Student: The target is cysteine and histidine-rich protein 1, with this sequence: MRRHSTVILSGVTFFSRPVHCQYSLLGCGWRGPHHEVNSHEQQCQHPNHSGAQVFSHLQRQAENVEEASKIFTQIMSVLSFEKITFNDLQLKPYRTDEFIHKLFYETSRFSALSYQWVIKARLNDNQKDPHLTCNRFITYQLIVKSKPSSPMVVHFMILRGPFGDMRVNPHICQFEFTESNTESPFFALPLPDSAECNKLLAARIIDFRLMMGMVTK

The starting design is an 89-residue minibinder: SDEEYEERLIRFFERIVRRGSGRSELSPSLRRLIKELVRKMFERFSDKEAFVEFLLELFEQLERAAKSPNFDFEAFFERYIRRADEFRR

Predicted complex (target, then binder):
Amino acid sequence: MRRHSTVILSGVTFFSRPVHCQYSLLGCGWRGPHHEVNSHEQQCQHPNHSGAQVFSHLQRQAENVEEASKIFTQIMSVLSFEKITFNDLQLKPYRTDEFIHKLFYETSRFSALSYQWVIKARLNDNQKDPHLTCNRFITYQLIVKSKPSSPMVVHFMILRGPFGDMRVNPHICQFEFTESNTESPFFALPLPDSAECNKLLAARIIDFRLMMGMVTK
Amino acid sequence: SDEEYEERLIRFFERIVRRGSGRSELSPSLRRLIKELVRKMFERFSDKEAFVEFLLELFEQLERAAKSPNFDFEAFFERYIRRADEFRR
């Protein structure tokens, strides 16, 4: 049984947008129903954090705002391209061993922008610091498989695929493809953390959507 | 400027809808809905992170919709206008 007057009197509820902790500026990530926020705030540890911890949080927030602004500007720039395509693709492993360091992926050939393409990806392991846990990450490259008639600058971005739940940060890459330069460098797949990378590795097949744009003038 | 960005986004949505419907012309009502959505996005999303998140979801859903035959684009844009109106900054 649900009481509408109680929902109105308590303001934002579970059926409405959650509220955040008053200490969110200090780094508290708590979000929940309005009627629970006072209880949380009484137990929140963020006011007791050191100045170094607060500074680190504020610095990270400033970096996130700057990054979001860059991505916004890049997306707006790409929207003026006359040739923009989207392709739903799967990275499938083609070499597997018991050690994750040698895991390689590729897509089937696909058509975009009147050319044929493949994406190759590989797992990377950054274990140079013995005091840190293994930080694994995936890199990928875009390869044109048909002959470019003239140099072309292609912008591309990996998005979550229609059948996947990959959490990926937006990031636009670009590369100039020519008859002699048919393979882009490897770019990092911009995953939010190593846990997301481990999730993708466990799934084996990585569903994604590729946005591609080409500057025509 | 925001006006220039609005125009680019409007043209982009119109291009996807034309491709998905197979028509070279959009109805006046659909054009108005596209313009309304874009203007509301710039009005409601002062936070660029929220703007990009909303935009990328819209890209995903619109591209899926454009592949369906006889898709109701007017209902689609009406739905997203309501979602933009309900966004809390």
């Amino acid at each position: 049984m649900r009481r509408h007057s109680t929902v109105i009197l308590s303001g934002v509820t579970f059926f409405s947008r959650p509220v955040h902790c008053q200490y969110s500026l200090l780094g508290c990530g708590w979000r929940g129903p309005h009627h629970e926020v006072n209880s949380h705030e009484q137990q929140c540890q963020h006011p007791n954090h050191s100045g170094a911890q607060v500074f680190s949080h504020l610095q990270r927030q400033a970096e996130n705002v700057e990054e979001a602004s860059k991505i916004f500007t890049q997306i707006m720039s790409v929207l003026s391209f006359e040739k923009i395509t989207f392709n739903d693709l799967q990275l499938k492993p083609y070499r597997t061993d018991e050690f994750i360091h040698k895991l390689f992926y590729e897509t089937s050939r696909f058509s975009a922008l009147s050319y044929q393409w493949v994406i190759k990806a590989r797992l990377n392991d950054n274990q140079k610091d013995p005091h840190l846990t293994c930080n694994r990450f995936i890199t990928y490259q875009l390869i044109v498989k048909s002959k470019p008639s003239s140099p072309m600058v292609v912008h591309f971005m990996i998005l979550r695929g229609p059948f996947g739940d990959m959490r990926v940060n937006p990031h636009i890459c670009q590369f100039e493809f020519t008859e002699s330069n048919t393979e882009s460098p490897f770019f990092a797949l911009p995953l939010p953390d190593s846990a997301e990378c481990n999730k993708l590795l466990a799934a084996r097949i990585i569903d994604f959507r590729l946005m591609m744009g080409m500057v025509t003038k | 400027s925001d006006e220039e960005y609005e125009e680019r986004l409007i043209r982009f949505f119109e291009r996807i809808v034309r491709r998905g419907s197979g028509r070279s012309e959009l109805s006046p009502s659909l054009r108005r809905l596209i313009k309304e959505l874009v203007r509301k996005m710039f009005e409601r999303f002062s936070d660029k992170e929220a703007f990009v998140e909303f935009l990328l979801e819209l890209f995903e859903q619109l591209e899926r919709a454009a592949k369906s035959p006889n898709f109701d684009f007017e209902a689609f844009f009406e739905r997203y206008i309501r979602r933009a109106d309900e966004f809390r900054r």

How does it sit?

Tutor: Mainly through its first and third helices. Binder Tyr5, Leu9, Phe12, Phe51 and Val52 cover a hydrophobic patch that includes target Phe72, Met76 and Leu79. Binder Arg8 and Arg15 hydrogen-bond to target backbone, while Phe59 and Glu63 rest against target Phe86. All structures and outcomes here are computed estimates that experiments would have to confirm.

Student: Can Phe51Gln be regarded as beneficial?

Tutor: No, it is predicted to be detrimental. Glutamine in the third helix still touches target Phe72, and binder Leu9 gains target Met76. A polar amide is probably a poorer partner for that aromatic ring than phenylalanine.

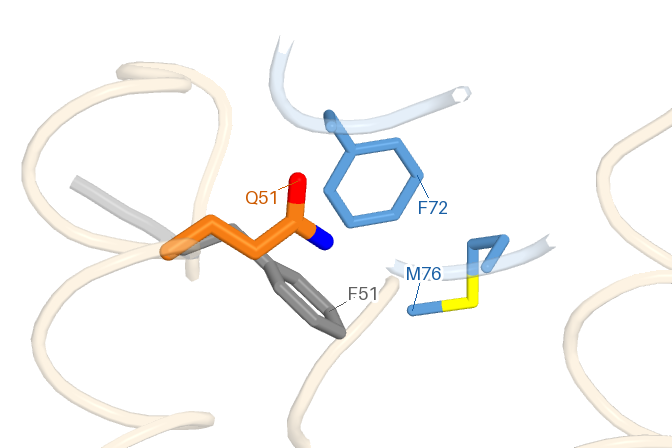
Phe51Gln beside target Phe72 and Met76, with the old side chain gray, the new one orange and target residues blue. In every panel, a dashed line is a polar contact in that particular model; the description keeps to bonds found in a majority of the models.

Student: Does Val52Ile + Phe87His make the binder stick better?

Tutor: No, predicted binding stays roughly where it was. Isoleucine keeps target Ile71 and Phe72 and adds Ala68, Ile75 and Pro170, but binder Phe59 loses target Ile75. Binder loop position 87 has no lasting contact either way.

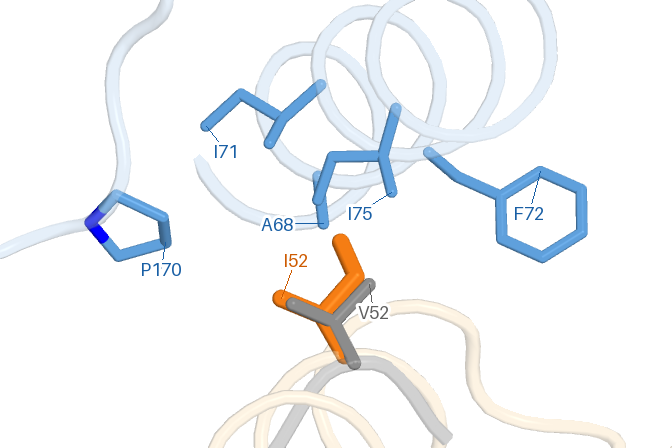
Val52Ile among target Ala68, Ile71, Phe72, Ile75 and Pro170.

Student: What is the expected outcome of Arg15Pro?

Tutor: Likely severely impaired, with no reliable bound arrangement. Arginine donates hydrogen bonds to the backbone of target Leu79 and Phe81. Proline cannot, and it may also distort the first helix.

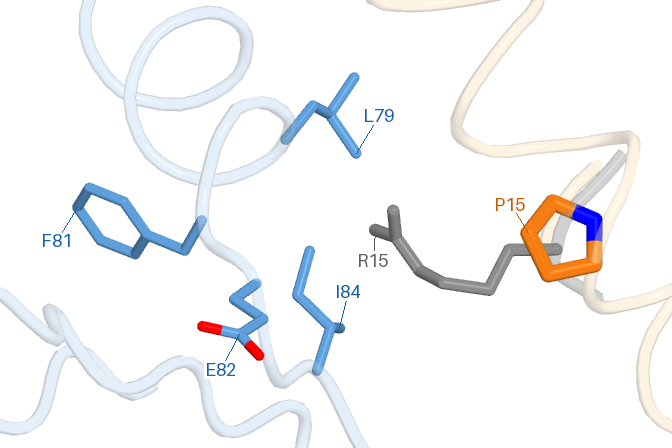
Arg15Pro near target Leu79, Phe81, Glu82 and Ile84.

Student: Any benefit from Tyr5Ser + Arg15His?

Tutor: None; it is a large predicted liability, and the binder cannot be placed with confidence. Serine lacks the ring that covers target Phe72 and Met76, and histidine lacks arginine's reach toward the target backbone. Either could be responsible.

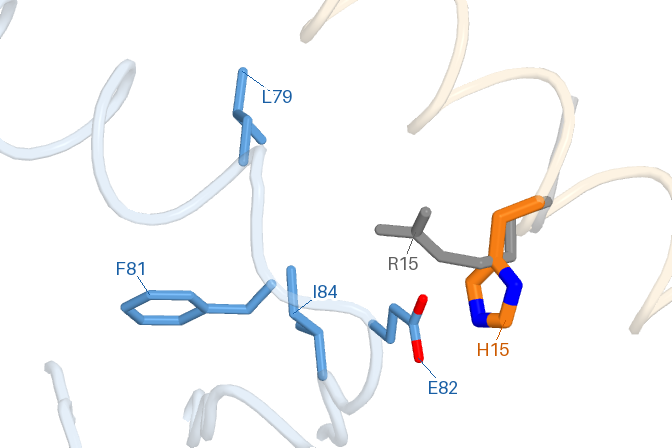
Arg15His near target Leu79, Phe81, Glu82 and Ile84.

Student: Does Tyr5Val + Phe87Gln favor binding or disfavor it?

Tutor: The prediction strongly disfavors it, again without a dependable pose. Valine offers target Phe72 and Met76 less surface than tyrosine. Binder Phe87 has no steady partner on the target, but could matter to the binder's own fold.

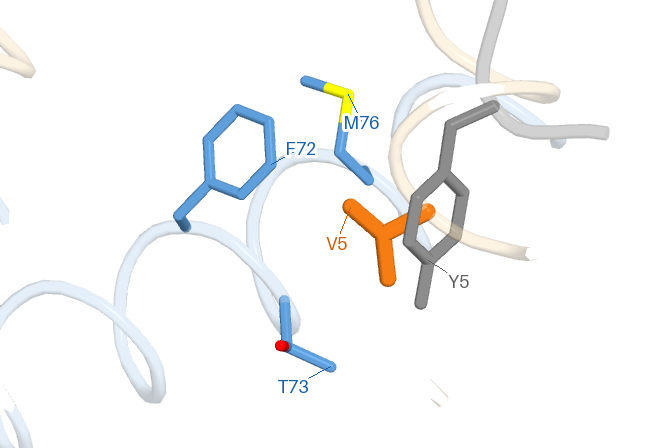
Tyr5Val by target Phe72, Thr73 and Met76.

Student: Is Arg15Tyr + Glu63Val beneficial?

Tutor: No, it is modelled as detrimental. Tyrosine gives up the backbone hydrogen bonds and only grazes target Ile84. Valine keeps target Phe86 and adds Arg209, and binder Phe51 gains target Met76. The lost bonds are the likelier cost, so the starting design remains the current lead.

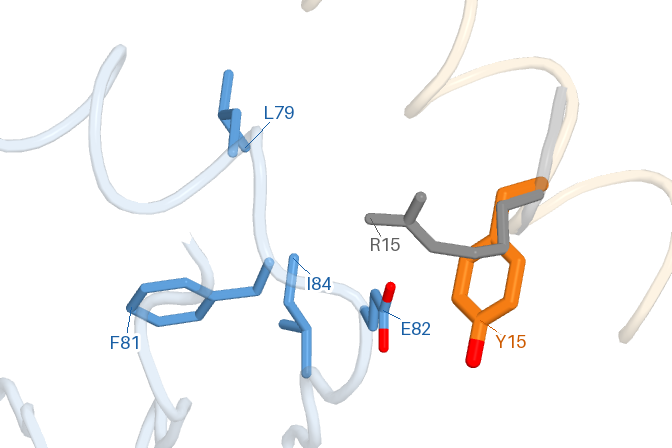
Arg15Tyr near target Leu79, Phe81, Glu82 and Ile84.

Student: Does Glu49Pro + Arg83Gln help it stick?

Tutor: No, predicted binding is much worse, and no trustworthy pose emerges. Binder Glu49 only brushes target Ala68 and Arg83 has no regular contact, so contacts explain little. Proline may disturb the third helix between binder Lys48 and Val52, which both touch target Phe72.

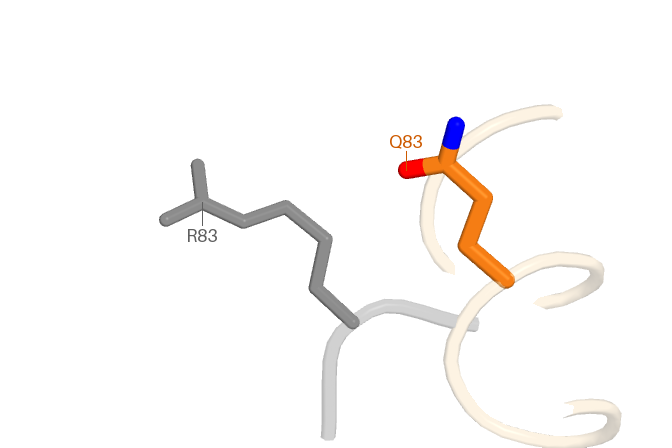
Arg83Gln, with the variant laid onto the earlier design's pose and no target residue close enough to draw.

Student: What should I expect from Glu60Asn + Glu63Val?

Tutor: Likely improved, and this becomes the current lead. Binder Glu60 only skims target Leu159, Arg160 and Arg209, whereas asparagine hydrogen-bonds to Arg209, including through backbone. Val63 lies against target Phe86 and Arg209. Binder Glu57 gains a salt bridge with target Arg160, and binder Arg64 bonds to the backbone of target Pro162. Binder Arg15 loses its bond to target Leu79, and binder Phe59 leaves target Ile75. Well-placed neutral groups seem to suit this basic patch, though the mutations share the credit.

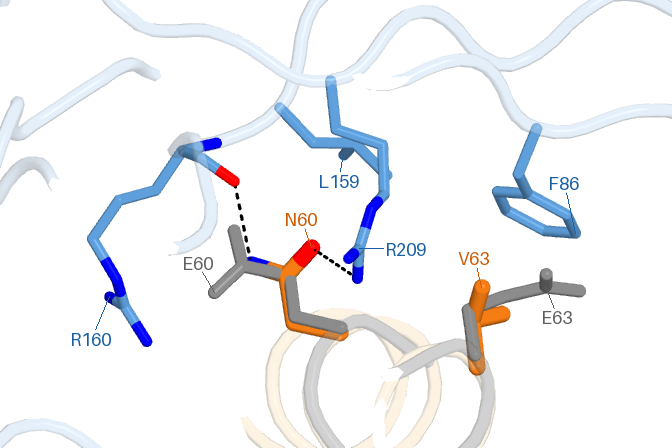
Glu60Asn + Glu63Val against target Phe86, Leu159, Arg160 and Arg209.

Student: Any benefit from Arg83Met?

Tutor: No predicted benefit, no harm. Methionine in the fourth helix just grazes target Gly11, where arginine has no steady contact, and binder Arg64 loses its bond to target Pro162. The position seems peripheral.

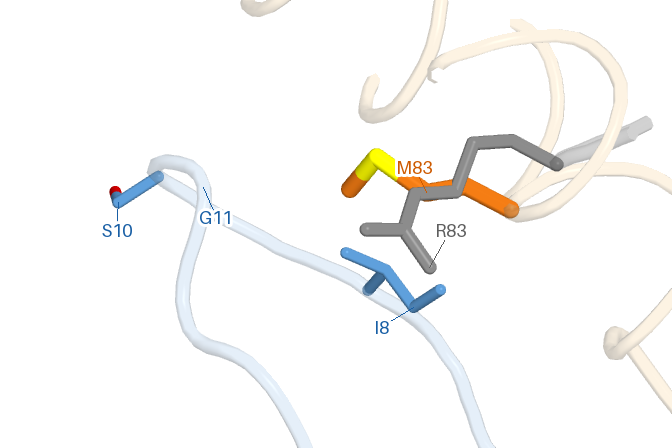
Arg83Met near target Ile8, Ser10 and Gly11.

Student: Does Glu53Tyr favor binding or disfavor it?

Tutor: It strongly disfavors it in the prediction. The binder shifts, and its Arg64 loses the bond to target Pro162. Neither side chain at this third-helix position holds a target contact, so the contacts leave the size of the loss unexplained.

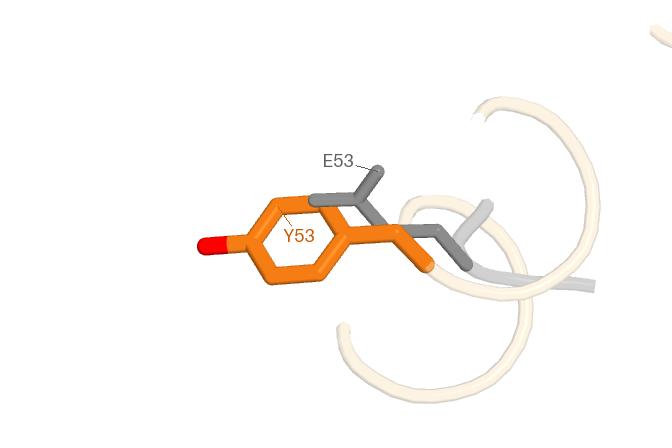
Glu53Tyr, with no target residue close enough to draw.

Student: Can Tyr5Trp + Lys67Ile be considered beneficial?

Tutor: No, it is predicted to be detrimental. Tryptophan keeps target Phe72 and Met76 and adds Thr73. Isoleucine removes binder Lys67's unfavorable closeness to target Arg209, but also its salt bridge with target Asp88. Losing that bridge may be the cost, or tryptophan may fit less well.

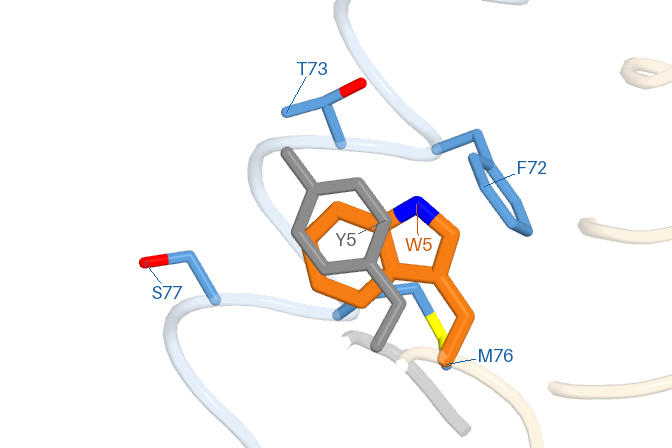
Tyr5Trp by target Phe72, Thr73, Met76 and Ser77.

Student: Does Phe51His + Glu57Asp make it stick better?

Tutor: No, computed binding is far worse. Histidine still meets target Phe72 but is more polar, and the shorter aspartate loses the salt bridge with target Arg160. The binder shifts: its Lys48 leaves target Ser69 and Phe72, and its Phe59 replaces its Val52 on target Ile75. Both mutations plausibly contribute.

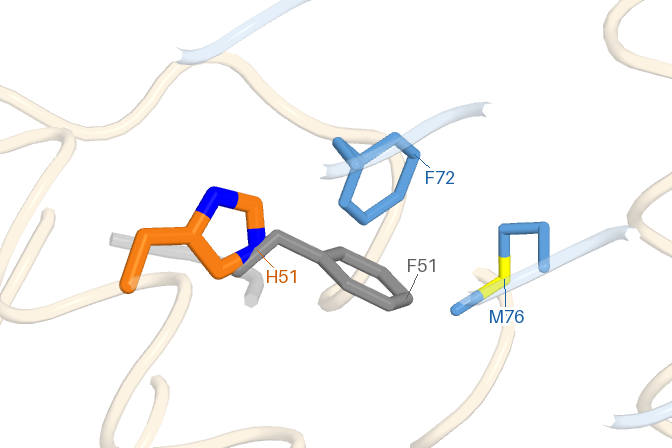
Phe51His beside target Phe72 and Met76.

Student: What is expected of Tyr5Val + Phe54Ile?

Tutor: Likely badly impaired relative to the current lead. Valine keeps target Met76 but loses Phe72, and the pose moves. Binder position 54 has no stable target contact before or after, so isoleucine might act through the binder's core.

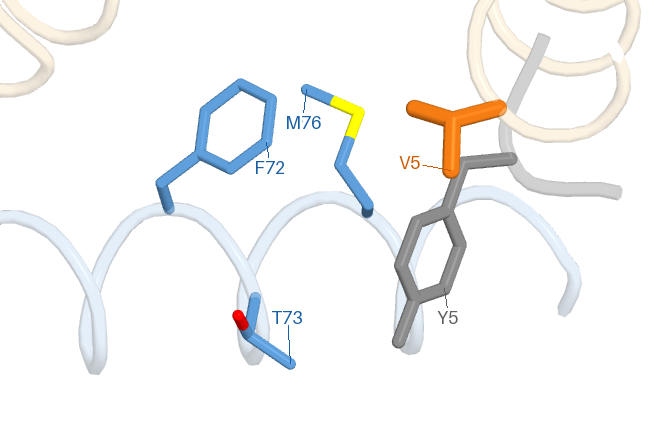
Tyr5Val by target Phe72, Thr73 and Met76.

Student: Any benefit from Arg8Ile + Arg89Asn?

Tutor: Yes, a predicted benefit, and both carry forward into the current lead. Binder position 8 trades a hydrogen bond to the backbone of target Met76 for packing against target Leu79 and Ser80. Binder Leu9 gains target Met76, and binder Arg15 bonds to the backbone of target Glu82. Position 89 stays out of steady contact, so extending the first helix's hydrophobic face is the likelier cause, though it is not isolated.

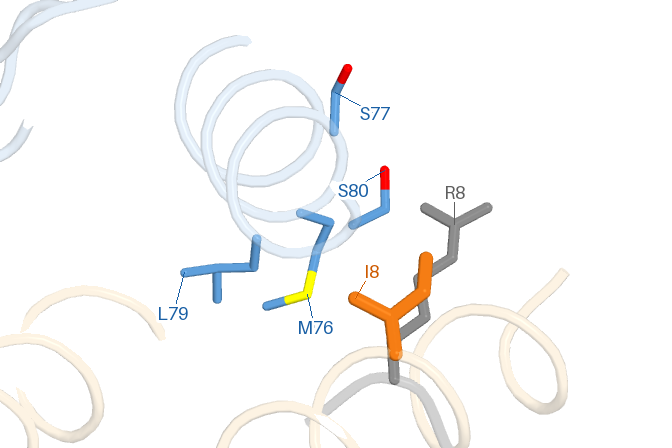
Arg8Ile against target Met76, Ser77, Leu79 and Ser80.

Student: Does Tyr5Asn + Val52Ile favor binding or disfavor it?

Tutor: Neither, the prediction suggests. Asparagine keeps target Met76 but loses Phe72, and binder Leu9 loses target Met76. Isoleucine adds target Ile71 to Phe72, Ile75 and Pro170, perhaps compensating. So a ring at binder position 5 is not indispensable in this setting.

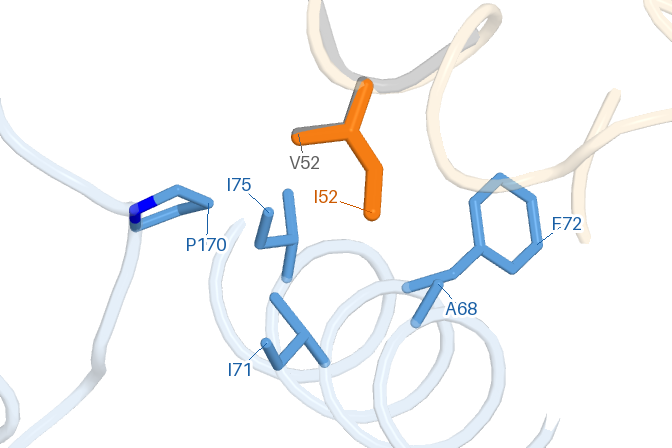
Val52Ile among target Ala68, Ile71, Phe72, Ile75 and Pro170, with the old binder laid onto the new pose.

Student: Can Arg64Thr be regarded as beneficial?

Tutor: Yes, it is predicted to be beneficial and becomes the current lead. Binder Arg64 only brushes target Arg209, whereas threonine hydrogen-bonds to it. A short, neutral hydroxyl probably suits that positive neighbor better than another positive charge. Binder Asn60 gains a bond to the backbone of target Arg160, binder Leu56 exchanges target Leu159 for Ile75, and binder Phe59 loses target Leu79.

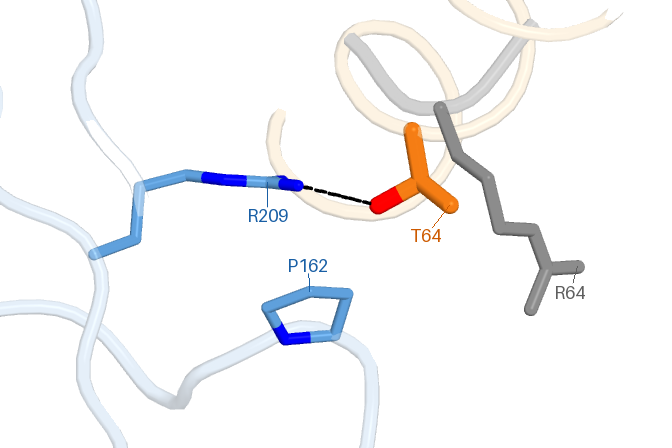
Arg64Thr near target Pro162 and Arg209.

Student: Which design is best overall?

Tutor: That one, carrying Arg8Ile + Glu60Asn + Glu63Val + Arg64Thr + Arg89Asn. It is predicted to bind far better than the start, with a confidently modelled interface: SDEEYEEILIRFFERIVRRGSGRSELSPSLRRLIKELVRKMFERFSDKEAFVEFLLELFNQLVTAAKSPNFDFEAFFERYIRRADEFRN

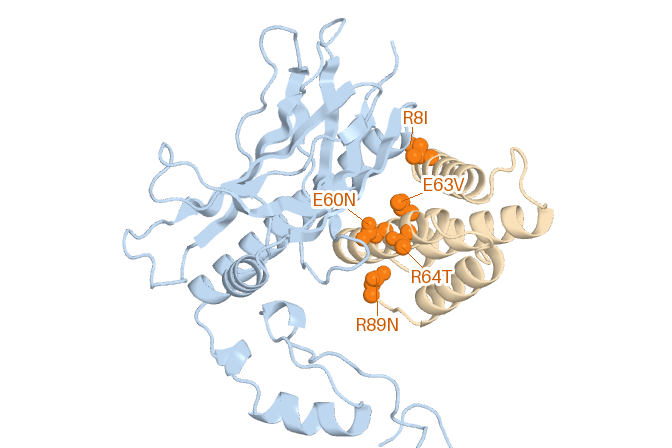
The final complex, with the target pale blue, the binder pale orange and side chains that differ from the start as orange spheres.

Student: So what does this target want from a binder?

Tutor: The predictions favor hydrophobic cover over target Phe72, Ile75, Met76 and Leu79, supplied by binder Tyr5, Ile8, Leu9, Phe12, Phe51, Val52 and Leu56. Position 52 appears to accept isoleucine too. Binder Phe59 and Val63 continue that cover onto target Phe86.

The polar contacts need the right reach: binder Arg15 for the backbone of target Phe81, binder Glu57 for target Arg160, and neutral hydrogen-bonding side chains, binder Asn60 and Thr64, for target Arg209.

On the binder, the predictions argue against proline in the contacting helices, polar residues at 51, replacing Arg15, and tyrosine at 53. Shrinking Tyr5, shortening Glu57 and removing Lys67 also look risky, although those changes appear only alongside other mutations.